Engineer: The target is the uncharacterized 20.8 kDa protein from the FGF-VUBI intergenic region of Autographa californica nuclear polyhedrosis virus: MWTLQQPDLYAYAVHDGAKRTKIAAFDLDGTLISSKTRSKFPKNPDDWQLLPCAHKLKRLYELGYDLVVFTNQAHLGSGKIKASDLLYKLENIKKATGVPISFYVSPNKDEHRKPDTGMWREMAKQFTHIDKEQSFYVGDAAGRINLTTGQKDFSDSDRVFAKNLSLQFYTPEQFIQLDLDL

The starting design is a 69-residue minibinder: DLYRRARRLENRGKRAIEAYARTGATRRETLRRLLAQVSDPEDRDYAEFFFQVEFAKYRRATGLPDDDR

In silico complex, binder last:
């Protein structure tokens, strides 16, 4: 069930099981999904596909992680996308992964927007205890520059978000290389 | 269909805020009237969510106080 949290935070917290103590948290765009049409800001809510990180979510859930997505969606606040389109998209992404996932969405440029930690603090209210040493955050906004091609990450907001929370951070490429079966 | 359902309930929320803006009704009265028109429990959850989203947008746009009228 979707709720609006103070001040403007969209939340979908999974309630259908005992809360765990370790969190596997992910950004959305560029981490769990990409545009089928290579759009940076797809308007069609069906214009997404799962990336390799998303195929590991079921294994993480089996290993005892609660799964959480933290996504900045400032186009909601600006009106470039509709809340109904986003909810439809996120519910279909959840269905495609086949596992329980909580979503926290920042629609505005305020203290809930990554790298500020408001979305994590709201999520943390659902837990008695979180073991941050066993928890981690995965995101593609890592402030990287490819020295060969000159390509840059959009920002460093995911890396700084994890730093502000003292969480282990992985880029999607680093996460894909992890052996989860040890 | 989830897409049409979400869009329909979002539009109901928008219309409810338009009525709120034109009448002297409170936020709570406006929400109660909206939910009275929605019988399915899951639809009521979506309707309430979209109402709160549209109300928050309205307050930001108009500078209304944060108290619950």
């Amino acid at each position: 069930m979707w709720t609006l949290q103070q001040p403007d935070l969209y939340a979908y917290a999974v309630h259908d099981g005992a809360k765990r103590t370790k969190i596997a948290a992910f950004d959305l765009d560029g981490t769990l999904i990409s545009s089928k049409t290579r759009s940076k800001f797809p308007k069609n809510p069906d214009d997404w596909q799962l990336l390799p990180c998303a195929h590991k979510l079921k294994r993480l859930y089996e290993l005892g992680y609660d799964l959480v997505v933290f996504t900045n969606q400032a186009h909601l606040g600006s009106g470039k996308i509709k809340a109904s389109d986003l909810l439809y998209k996120l519910e279909n992404i959840k269905k495609a992964t086949g596992v329980p996932i909580s979503f926290y969405v920042s629609p505005n440029k305020d203290e809930h927007r990554k790298p500020d930690t408001g979305m994590w603090r709201e999520m943390a209210k659902q837990f008695t205890h979180i073991d941050k040493e066993q928890s981690f955050y995965v995101g593609d906004a890592a402030g990287r520059i490819n020295l060969t091609t000159g390509q840059k990450d959009f920002s460093d907001s995911d890396r700084v978000f994890a730093k502000n929370l003292s969480l282990q951070f992985y880029t999607p490429e680093q996460f894909i290389q992890l052996d989860l079966d040890l | 269909d989830l897409y049409r359902r979400a869009r329909r309930l979002e539009n109901r929320g928008k219309r409810a805020i338009e009525a709120y803006a034109r009448t002297g009704a409170t936020r709570r009265e406006t929400l109660r009237r909206l939910l009275a028109q929605v019988s399915d429990p899951e639809d009521r959850d979506y309707a309430e969510f979209f109402f709160q989203v549209e109300f928050a947008k309205y307050r930001r746009a108009t500078g209304l106080p944060d108290d619950d009228r």

Where does it sit?

Analyst: Binder helix 1 lies against the target helix bearing Ser84, Asp85 and Tyr88. Binder helix 3 covers the target's Leu87, Tyr10 and N-terminal stretch, including Leu4 and Asp8. All structures and binding effects discussed here are inferred by computation rather than measured.

Engineer: Call the best design so far the reference. How does the binder variant A19E/D45E/Q52K/K57M compare?

Analyst: Binder Asp45 and Gln52 touch target Met1 and Leu4 respectively, Lys57 grazes target Leu76, and Ala19 has no stable partner. Predicted affinity decreases. Glu45 and Lys52 keep those partners, Met57 has none, and binder Arg60 gains a hydrogen bond to target Asn108, so the contacts don't explain the decline.

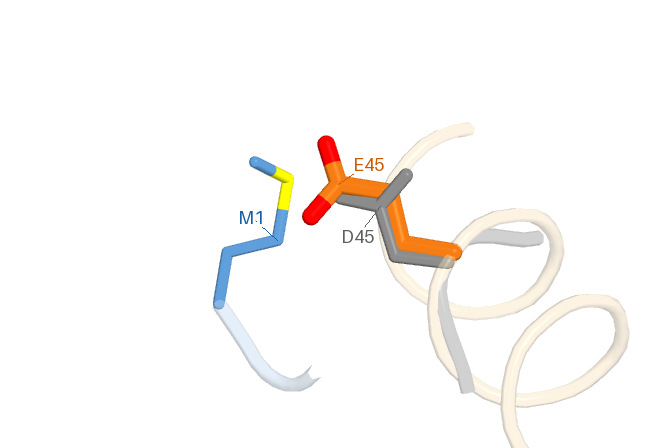
D45E beside target Met1, with the old side chain gray, the new one orange and target residues blue. Dashes in these pictures mark polar contacts in a single prediction; the text goes by what most predictions agree on, which may be fewer bonds.

Engineer: What about D45L alone, next to target Met1?

Analyst: It is computed to be unfavorable. Leucine leaves Met1 and only brushes target Trp2, while binder Arg60 loses its salt bridge to target Asp8. The added hydrophobic surface apparently finds little to cover.

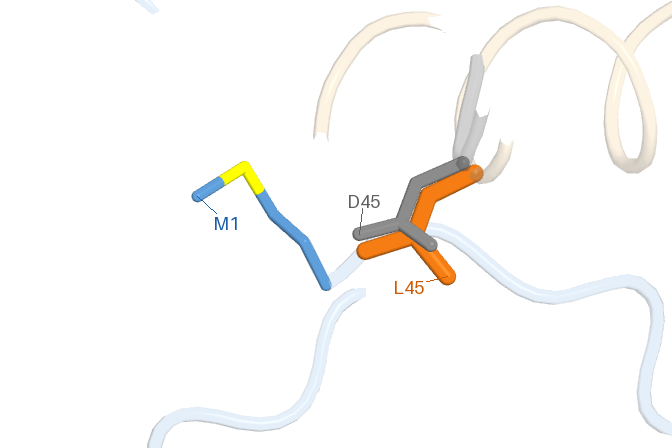
D45L with target Met1.

Engineer: And Y3K/A6N/Y46H/F49T?

Analyst: Binder Tyr3 touches target Pro45, Asp85 and Tyr88, and Ala6 meets target Ser84. Binder Tyr46 contacts target Leu87 and Glu91, while Phe49 sits among target Trp2, Thr3, Tyr10 and Leu87. Predicted affinity decreases sharply, and the binder cannot be placed reliably. Replacing three large aromatics probably strips away much of the packing, though no single mutation can be blamed.

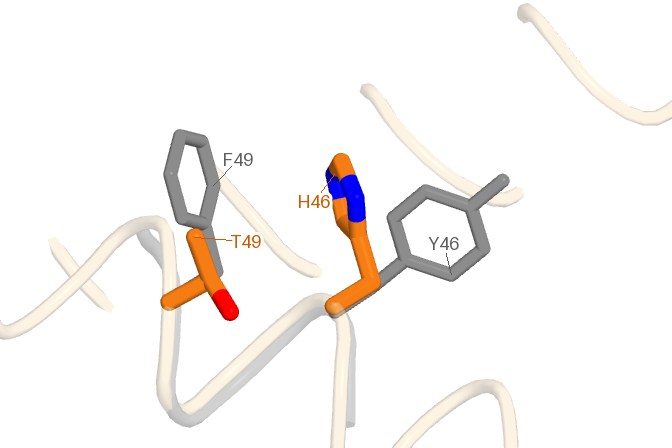
F49T and Y46H, with the reference binder overlaid on the new pose and no target residues drawn.

Engineer: How does L2F/Y3N/R7Q/D45L fare?

Analyst: Binder Leu2 rests on target Tyr88 and Glu91, and Asp45 on target Met1. Target Asp85 takes a hydrogen bond from binder Tyr3 and a salt bridge from Arg7. Predicted affinity probably decreases. Phe2 and Leu45 keep their partners, but Asn3 retains only target Tyr88, and Gln7 offers Asp85 just a hydrogen bond. Poorer pairing with that carboxylate may contribute.

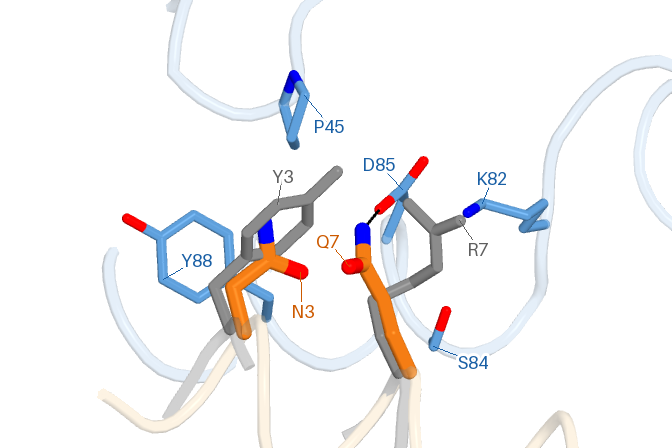
Y3N and R7Q with target Pro45, Lys82, Ser84, Asp85 and Tyr88.

Engineer: Y3R replaces the tyrosine that hydrogen-bonds to target Asp85. What happens?

Analyst: Predicted affinity increases, and this variant becomes the reference. Arg3 still lies against target Pro45 and Tyr88 and now forms a salt bridge with Asp85. Its long side chain seems to preserve the packing while adding a complementary charge.

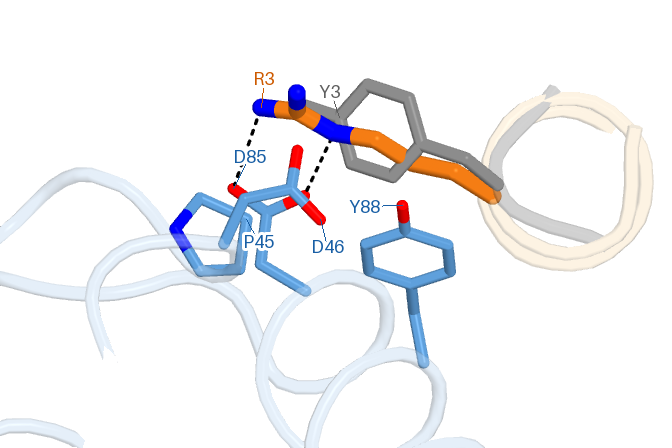
Y3R with target Pro45, Asp46, Asp85 and Tyr88.

Engineer: What does A21D/L34A/D45P/Q52E do?

Analyst: Binder Ala21 and Leu34 have no lasting target contact, while Asp45 and Gln52 meet target Met1 and Leu4. Predicted affinity is about the same, so the reference stays. Pro45 and Glu52 keep those partners, suggesting that neither contact requires the original side chain.

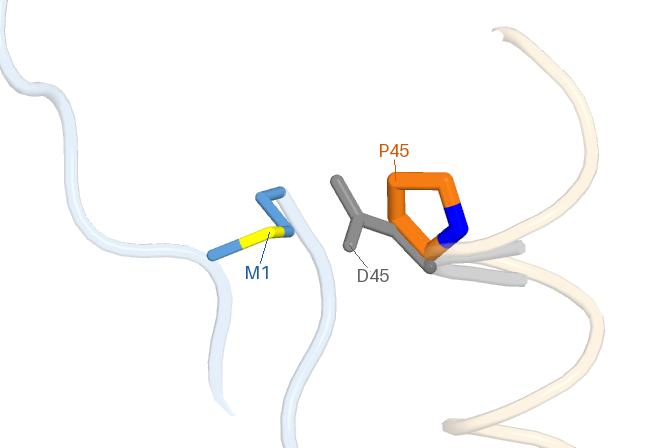
D45P with target Met1.

Engineer: Binder Tyr46 leans on target Leu87 and hydrogen-bonds to target Glu91. What about Y46L?

Analyst: It is computed to be roughly neutral and is not kept. Leu46 loses the hydrogen bond and hardly reaches Leu87, and binder Phe49 also loses contact with Leu87. The tyrosine's interactions therefore appear dispensable.

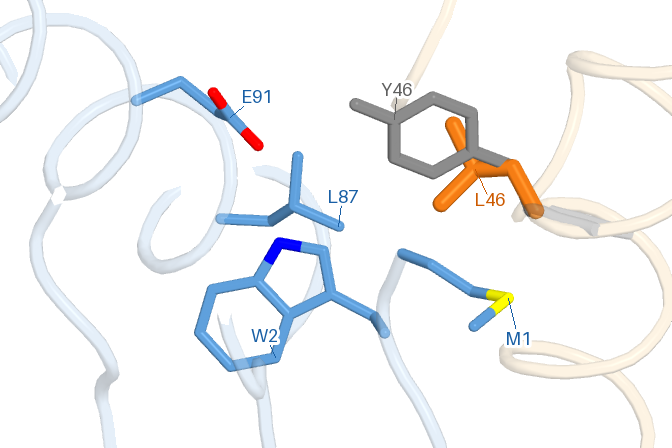
Y46L with target Met1, Trp2, Leu87 and Glu91.

Engineer: And L2N/F50Y/Q52M/R59Q?

Analyst: Binder Leu2 touches target Tyr88, and Phe50 covers target Ala83, Ser84 and Leu87. Binder Gln52 meets target Leu4, and Arg59 skims target Gln6. The combination is computed to be strongly unfavorable. The first three positions keep their partners, but binder Glu10 loses its hydrogen bond to the target's Ser84 backbone, and binder Tyr46 leaves Leu87. Added polarity at position 2 or 50 could disturb the fit, though neither mutation is isolated.

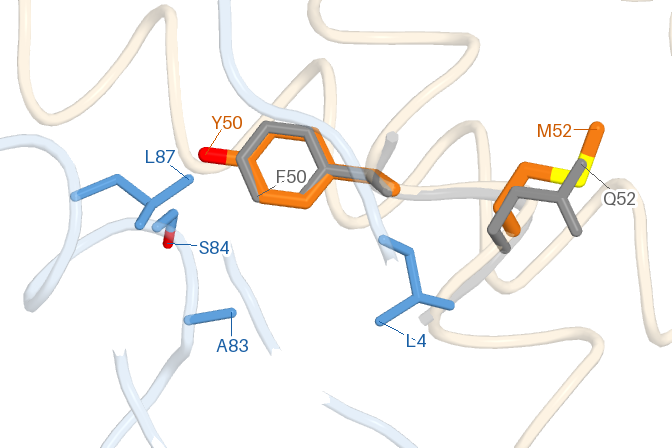
F50Y and Q52M with target Leu4, Ala83, Ser84 and Leu87.

Engineer: How about Y46H, at the tyrosine contacting target Leu87 and Glu91?

Analyst: Predicted affinity decreases. Histidine keeps both contacts, but like charges now approach each other: binder Glu42 with target Glu91, and binder Arg7 with target Lys82. Since leucine is tolerated here, that repulsion is a likelier cause than the loss of tyrosine itself.

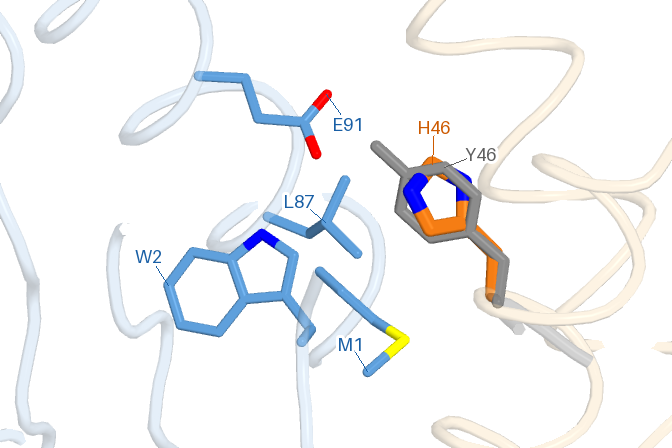
Y46H with target Met1, Trp2, Leu87 and Glu91.

Engineer: Binder Ala6 sits against target Ser84. What does A6T change?

Analyst: The mutation is computed to be favorable and joins Arg3 in the reference. Thr6 keeps the contact and adds a hydrogen bond to the Ser84 backbone. Either that bond or fuller occupation of the space could account for the gain.

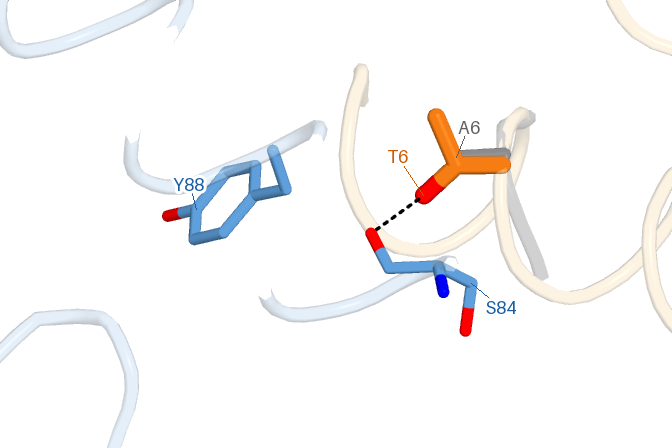
A6T with target Ser84 and Tyr88.

Engineer: And A56R, where the alanine only just reaches target Leu4 and Asp8?

Analyst: Predicted affinity decreases. Arg56 lies along Leu4 and hydrogen-bonds to the target backbone at Gln5 and Pro7, but forms no salt bridge. Confining a charge without an acidic partner may cost more than those bonds return. Binder Tyr46 also loses its bond to target Glu91, though Y46L suggests that matters little.

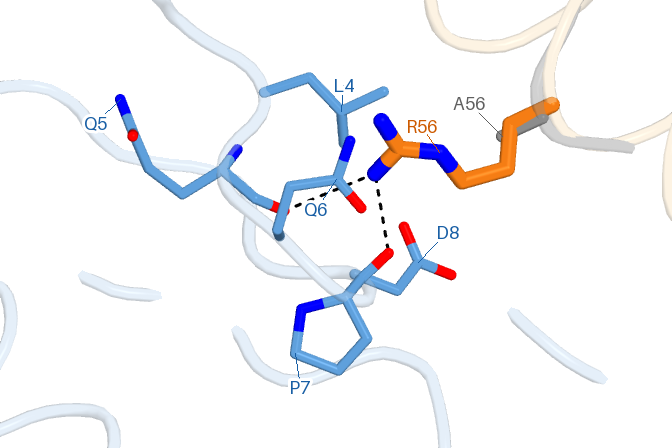
A56R with target Leu4, Gln5, Gln6, Pro7 and Asp8.

Engineer: What about R3Y/T6L/T23S/D45P?

Analyst: Binder Arg3 pairs with target Asp85, Thr6 bonds to target Ser84, Asp45 touches target Met1, and loop residue Thr23 has no regular partner. Predicted affinity is essentially unchanged, and the reference stands. Leu6 reaches target Leu87 and Tyr88. Tyr3 hydrogen-bonds to Asp85, but the salt bridges from binder positions 3 and 7 are gone. New hydrophobic packing may offset the lost charge pairing.

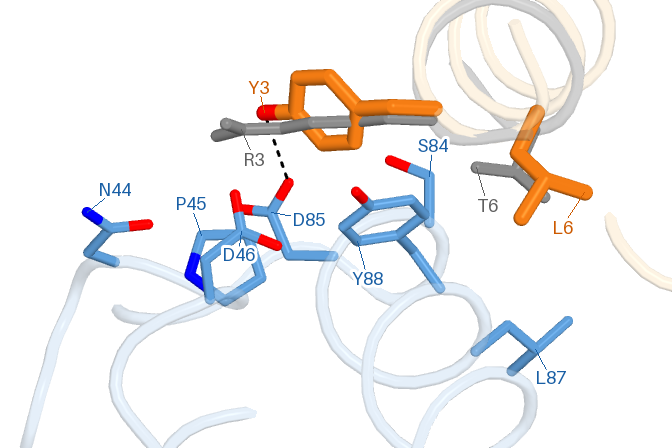
R3Y and T6L with target residues including Pro45, Ser84, Asp85, Leu87 and Tyr88.

Engineer: Binder Lys14 lies near the like charge of target Lys82. Does K14R matter?

Analyst: Predicted affinity holds about level, so lysine stays. Arg14 makes no persistent target contact, which suggests a peripheral position.

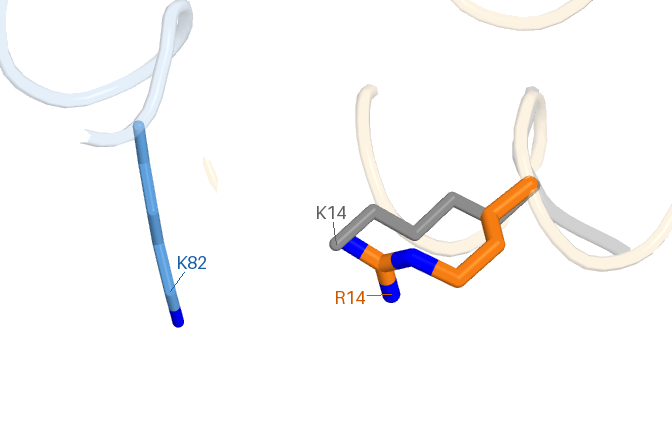
K14R with target Lys82.

Engineer: How does T6L/E48D/A56R/K57A compare?

Analyst: Binder Thr6 bonds to the target's Ser84 backbone, Ala56 grazes target Leu4 and Asp8, and binder Glu48 and Lys57 lack stable partners. Predicted affinity increases slightly, and all four mutations enter the reference. Leu6 trades the hydrogen bond for packing across target Ser84, Leu87 and Tyr88. Arg56 contacts target Leu4, hydrogen-bonds to Gln6 and the Pro7 backbone, and now forms a salt bridge with Asp8. Asp48 and Ala57 stay unengaged. The salt bridge may explain the contrast with A56R alone, but the credit cannot be divided among the four.

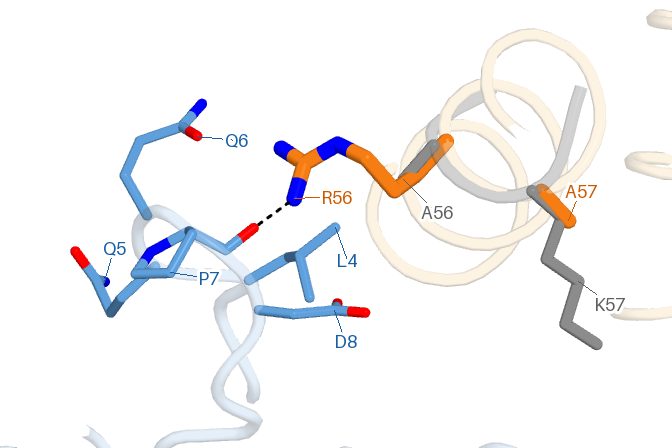
A56R and K57A with target Leu4, Gln5, Gln6, Pro7 and Asp8.

Engineer: Binder Arg60 also forms a salt bridge with target Asp8. What about R60N?

Analyst: There is no appreciable change in predicted affinity, and Arg60 stays. Asn60 scarcely reaches Asp8, so this bridge seems expendable, perhaps because binder Arg56 already pairs with that carboxylate.

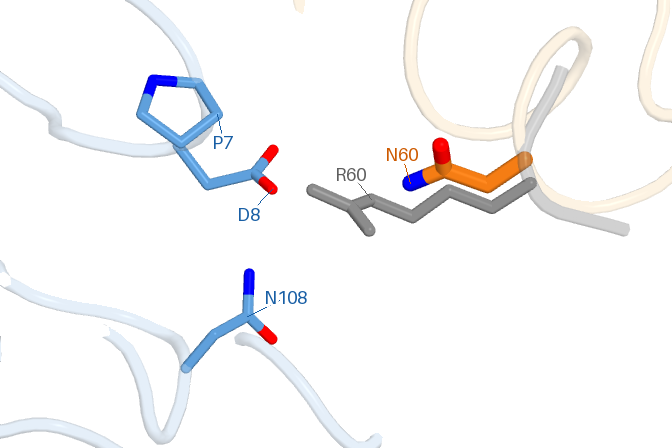
R60N with target Pro7, Asp8 and Asn108.

Engineer: And F49L, where the ring touches target Trp2, Thr3, Leu4, Tyr10 and Leu87?

Analyst: That is computed to be unfavorable. Leucine keeps the same neighbors, but plausibly fills the space less well than a broad aromatic ring.

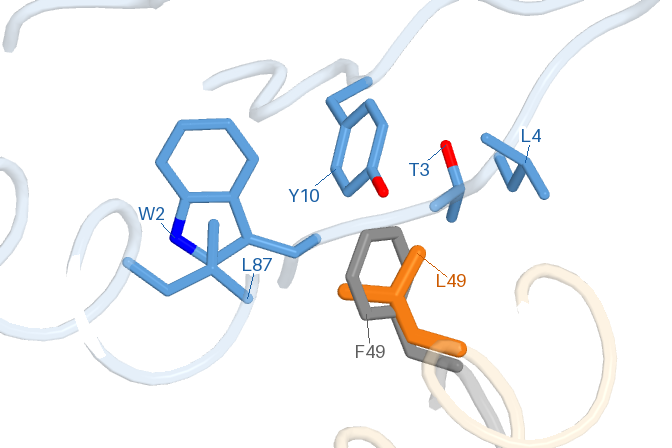
F49L with target Trp2, Thr3, Leu4, Tyr10 and Leu87.

Engineer: Which design is best overall?

Analyst: The one carrying Y3R/A6L/E48D/A56R/K57A relative to the start. Its predicted affinity is far higher, and its interface is modelled with confidence: DLRRRLRRLENRGKRAIEAYARTGATRRETLRRLLAQVSDPEDRDYADFFFQVEFRAYRRATGLPDDDR

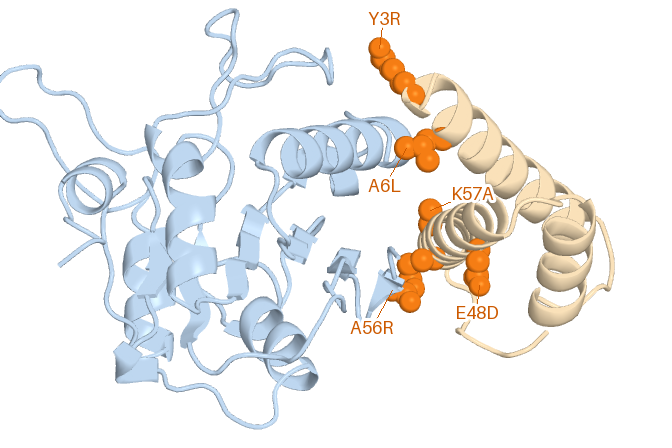
The final complex, with the target pale blue, the binder pale orange and side chains that differ from the start as orange spheres.

Engineer: What does this target want from a binder?

Analyst: On binder helix 1, the predictions favor arginine at position 3, joining Arg7 against target Asp85. Position 6 benefits from more than alanine: threonine helps alone, and leucine, reaching target Leu87 and Tyr88, belongs to the best combination. Binder Glu10 hydrogen-bonds to target Ala83 and Ser84, though no variant tests it.

On helix 3, they favor phenylalanine at 49, flanked in the best design by hydrophobic Phe50 and Val53. Arginine at 56 appears suitable when it pairs with target Asp8. Binder positions 14 and 60 tolerate the substitutions tried, and 46 accepts tyrosine or leucine.

The predictions argue against leucine at 45 or 49, histidine at 46, an unpaired arginine at 56, and making several packing residues more polar at once.